Client: The target is UPF0225 protein HGB38_29670, from Actinomycetes.

Target sequence: MERIRTSGSERDHGRRCSDRKGRGVSGARRCPCGRGEAFDDCCGPVLRGERPAATAEALMRSRYTAFAVGDVAYLLRSWHPRTRPADLTLDPAQRWLFLDVTRTDRGGLFDDTGTVEFVAHYRDEDGRGTLHETSRFARSDGAWVYLDGTHAD

Starting minibinder: QPSAYGERLRRRYVGRAARAFARMLRAFYRTSSRREKERLIEDFARQLAEVLQKLRRLVRRGPPEDREALREGARALRELEKAALELAREI

Consultant: Every structure and binding outcome here is computed rather than measured.

Client: Binder T31 touches target R51, and binder Q47 rests against target F110. If T31W/Q47I goes in, is the complex more or less stable?

Consultant: Far less stable, by prediction, with no reliable placement of the binder. Added bulk at loop position 31 or lost polarity at 47 could be responsible.

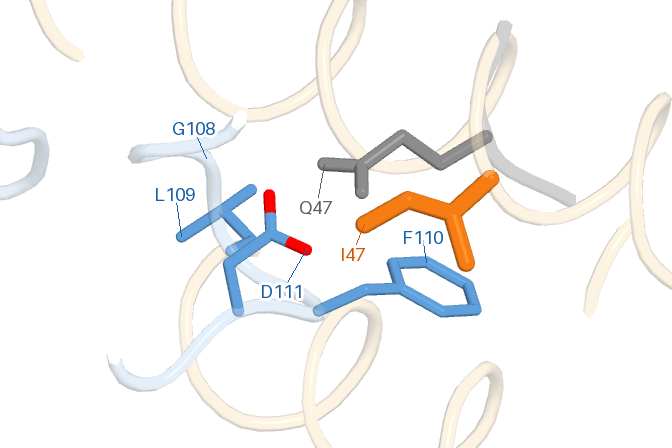
Q47I overlaid on the earlier pose, with the old side chain gray, the new one orange and target G108, L109, F110 and D111 blue. Throughout, dashed lines are the polar contacts of just the one model drawn; the text counts only contacts that most of the models share.

Client: In helix 2, the binder's R35 contacts target E37, and its Q47 meets target F110. What's the effect of R35A/Q47E?

Consultant: Negative, strongly so in the prediction. No dependable binding arrangement emerges. Both mutations make the binder more negative, which may suit acidic target residues E37 and D111 poorly.

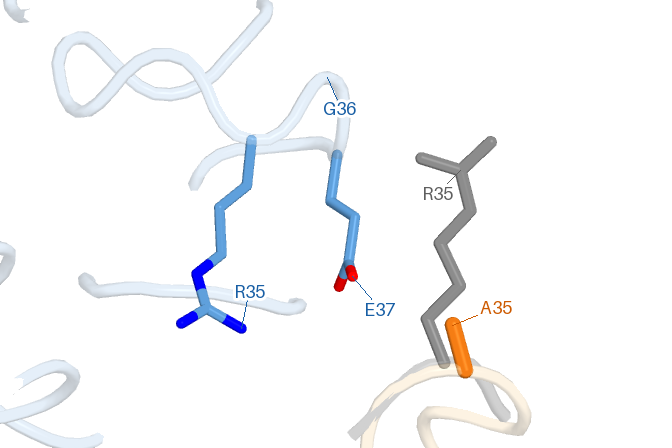
R35A overlaid on the earlier pose, with target R35, G36 and E37.

Client: Binder R23, in helix 1, hydrogen-bonds to the target's L109 backbone, pairs with its D112 and leans on its R139. Binder S33 hydrogen-bonds to target E37. How would you categorise R23E/S33G?

Consultant: Sharply affinity-reducing, as modelled, leaving the binder's position uncertain. Glutamate may repel target D112, while glycine lacks serine's hydrogen-bonding hydroxyl.

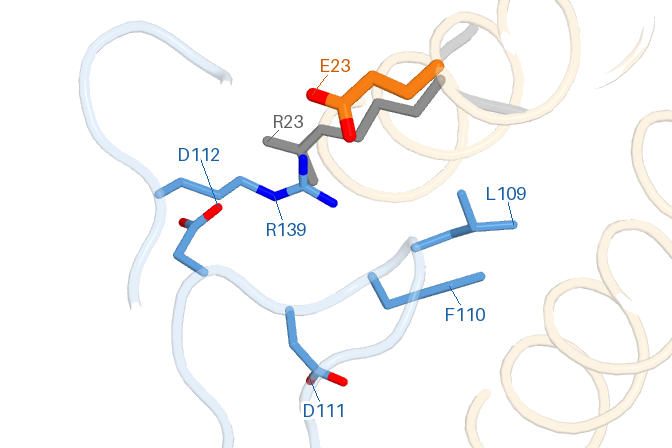
R23E overlaid on the earlier pose, with target L109, D112 and R139.

Client: R23E/Q47Y replaces that same arginine and the glutamine beside target F110. Which binds more tightly, this design or the running best?

Consultant: The running best, still the starting design, by a wide predicted margin. The variant has no convincing fit, and either mutation could be the cause.

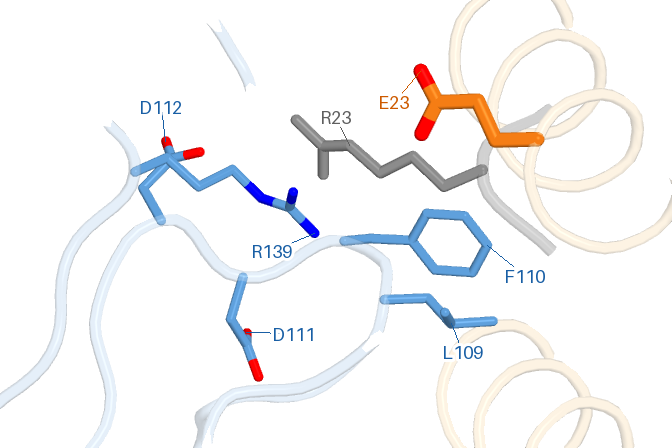
R23E with target L109, D112 and R139.

Client: Binder M24, in helix 1, lies against target L109. Can M24W out-bind the running best?

Consultant: No, it is predicted to fall short. Tryptophan still touches target L109, binder F44 joins it, and binder E36 pairs with target R51. Those contacts don't explain the drop, though the ring may be too bulky.

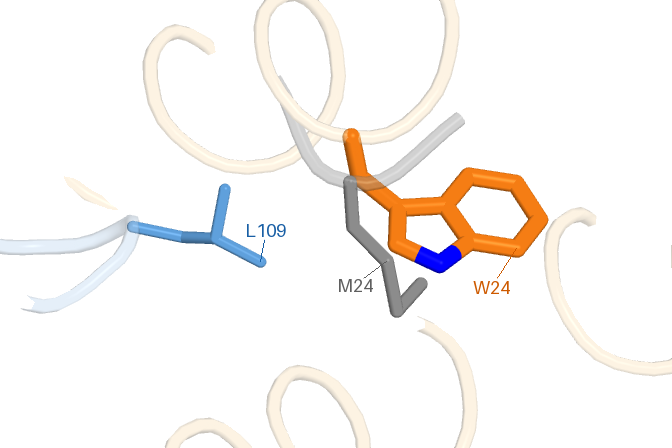
M24W with target L109.

Client: In helix 2, binder R39 forms a salt bridge with target E37 but sits against the target's like-charged R35. Binder F44 touches target F110. What's your verdict on R39Y/F44M?

Consultant: Unfavourable; predicted binding goes down. The tyrosine meets target T55, and the methionine reaches target L109 and F110. Losing the salt bridge or the ring at 44 may outweigh new polar contacts elsewhere with target D41 and R51.

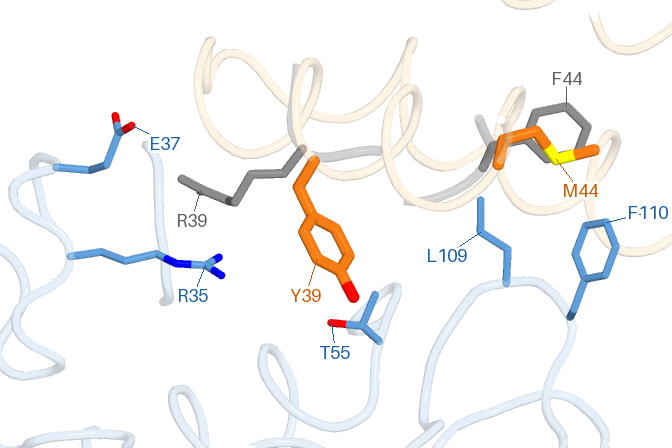
R39Y/F44M with target R35, E37, T55, L109 and F110.

Client: If R23A alone trims the side chain touching target L109, D112 and R139, is the complex more or less stable?

Consultant: Much less stable, computationally, with no trustworthy pose. This single mutation suggests that position 23 needs a side chain large enough to reach the target.

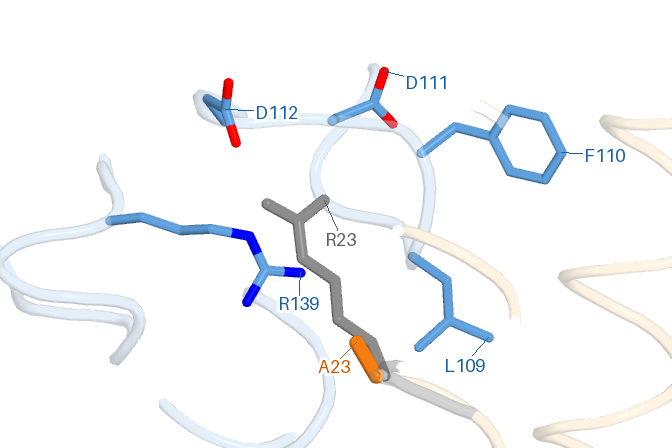
R23A overlaid on the earlier pose, with target L109, D112 and R139.

Client: R23Y/L85R changes that arginine plus a helix 3 leucine with no lasting target contact. Its effect?

Consultant: Positive, by prediction, so this becomes the running best. Y23 gives up the salt bridge and lies against target R139 and G142. Binder R26 gains contact with target P52, and binder F44 and Q47 with target L109. Tyrosine may keep useful bulk without repelling R139, but its contribution can't be separated from L85R's.

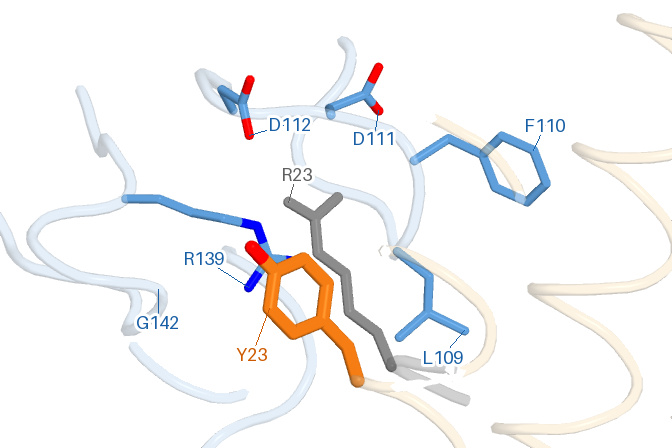
R23Y with target L109, D112, R139 and G142.

Client: Binder Y23 now touches target R139 and G142, and binder D43, in helix 2, touches target L109. How would you categorise Y23R/D43A?

Consultant: Affinity-neutral, as modelled, so the running best stays. Arginine recovers its earlier contacts, while alanine only grazes target L109 and binder F44 loses touch with it. Tyrosine therefore looks dispensable when the binder has A43 and R85.

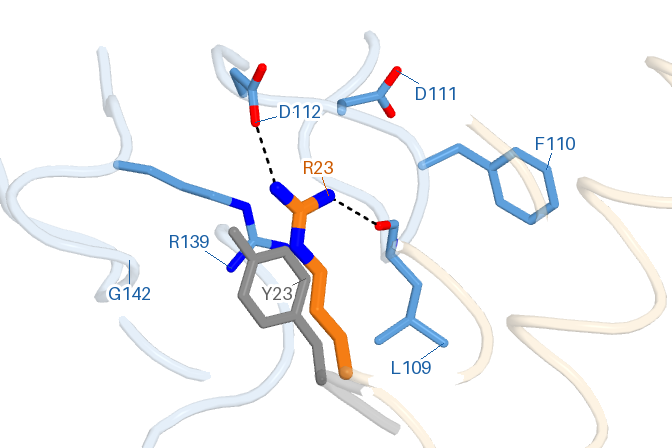
Y23R with target L109, D112, R139 and G142.

Client: In helix 1, binder R16 hydrogen-bonds to the target's F110 backbone and pairs with its D111, while binder A27 just brushes target A54. Which binds more tightly, R16Y/A27W or the running best?

Consultant: The running best is predicted to, by far. The tyrosine touches target F110 and D112, the tryptophan covers target G49 through P52, and the binder shifts, its Y23 leaving target R139. The lost salt bridge or the added bulk may dislodge it.

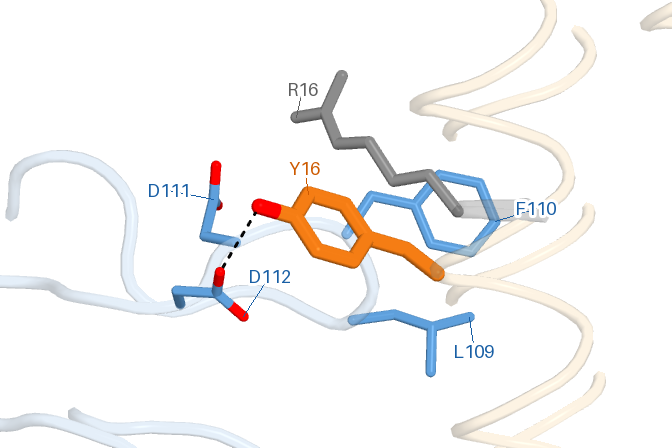
R16Y with target L109, F110, D111 and D112.

Client: Binder A17, in helix 1, sits against target F110, and binder D43 against target L109. Can A17W/D43S out-bind the running best?

Consultant: No, it falls far short in the prediction, with no clear binding mode. Tryptophan may crowd the space target F110 occupies, though the serine could also contribute.

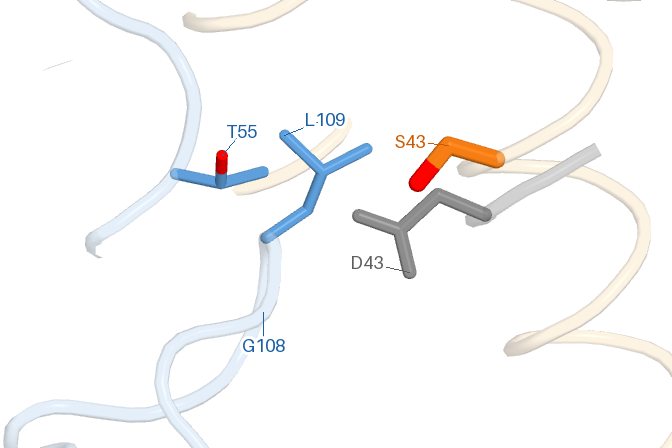
D43S with target T55, G108 and L109.

Client: Binder R30, in helix 1, contacts target R51, and binder L48, in helix 2, contacts target F110. Your verdict on R30K/L48F?

Consultant: Neutral; predicted binding is flat, and neither mutation is kept. Both positions retain their partners, plausibly because one stays positive and the other hydrophobic.

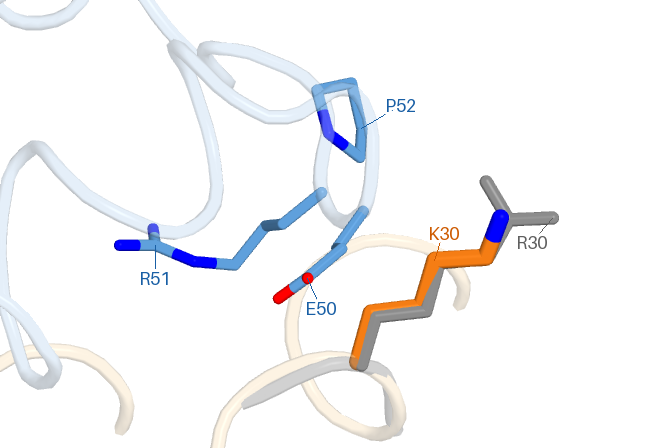
R30K with target E50, R51 and P52.

Client: Binder loop residue S32 scarcely reaches target D41. Binder Q47 now hydrogen-bonds to target D111 and the backbone of target L109 and F110. With S32H/Q47Y, is the complex more or less stable?

Consultant: Far less stable, as computed, and the binder can't be placed reliably. Tyrosine probably can't reproduce glutamine's hydrogen bonds. Every design so far that replaces Q47 fares badly, although each carries a second mutation.

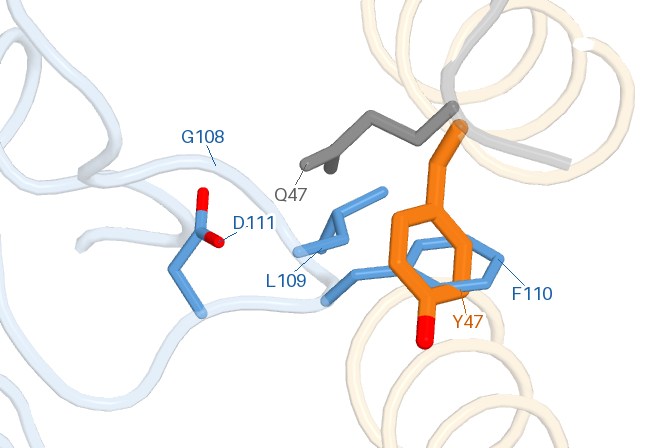
Q47Y overlaid on the earlier pose, with target G108, L109, F110 and D111.

Client: R30L alone replaces the arginine lying against target R51. Its effect?

Consultant: Positive, in the prediction, and R30L joins the running best. Leucine keeps that contact. Binder S33 now touches target D41, while binder R26 and D43 lose contacts. Unlike arginine or lysine, leucine can presumably rest against R51 without charge repulsion.

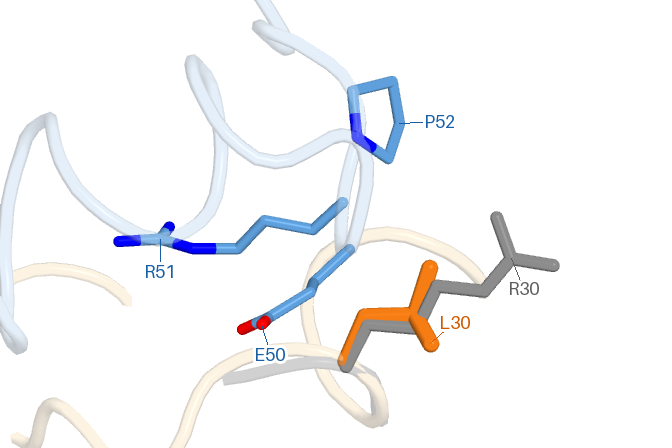
R30L with target E50, R51 and P52.

Client: Binder M24 touches target L109, and binder T31 touches target R51. What verdict would you give M24L/T31S?

Consultant: Favourable; predicted binding goes up, and both mutations are kept. Leucine stays on target L109, while serine only skims target R51. Binder S32 gains a hydrogen bond to target D41, and the salt bridge to target E37 passes from binder R39 to binder R35. Leucine may fit more snugly, or serine may let the loop settle.

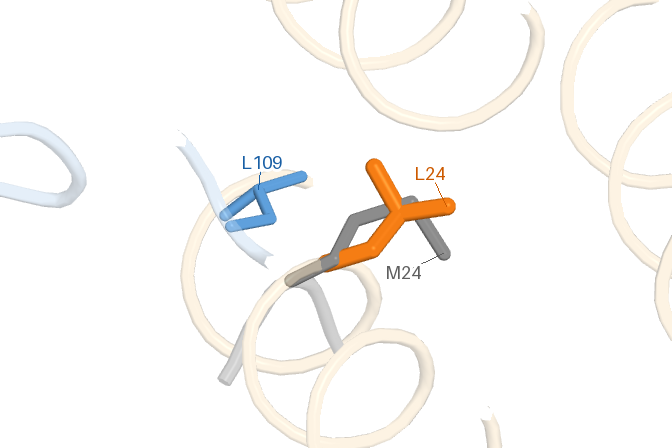
M24L with target L109.

Client: Which design is best overall?

Consultant: The one carrying R23Y/M24L/R30L/T31S/L85R, which is predicted to bind far better than the start and has a confidently modelled interface.

Its sequence: QPSAYGERLRRRYVGRAARAFAYLLRAFYLSSSRREKERLIEDFARQLAEVLQKLRRLVRRGPPEDREALREGARALRELEKAARELAREI

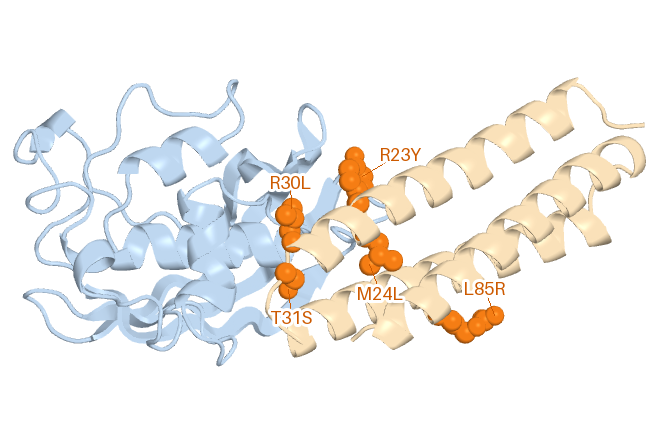
The whole final complex, with the target pale blue, the binder pale orange and side chains that differ from the start as orange spheres.

Client: What does this target want from a binder?

Consultant: The predictions favour a hydrophobic cradle for the target's L109 and F110, built from binder A17, A20, L24, L40, F44, L48 and V51, with R16 and Q47 as polar neighbours. They favour a large side chain at binder position 23, tyrosine or arginine, against target R139, and uncharged leucine at 30 against target R51. At the rim, binder S32 meets target D41, binder S33 and R35 meet target E37, and binder R19 and E36 pair with target D112 and R51, respectively.

They argue against alanine at binder position 23 and tryptophan at 24. Less certainly, since these mutations come in pairs, they also discourage glutamate at 23, tryptophan at 17, 27 or 31, and replacing R16 or Q47.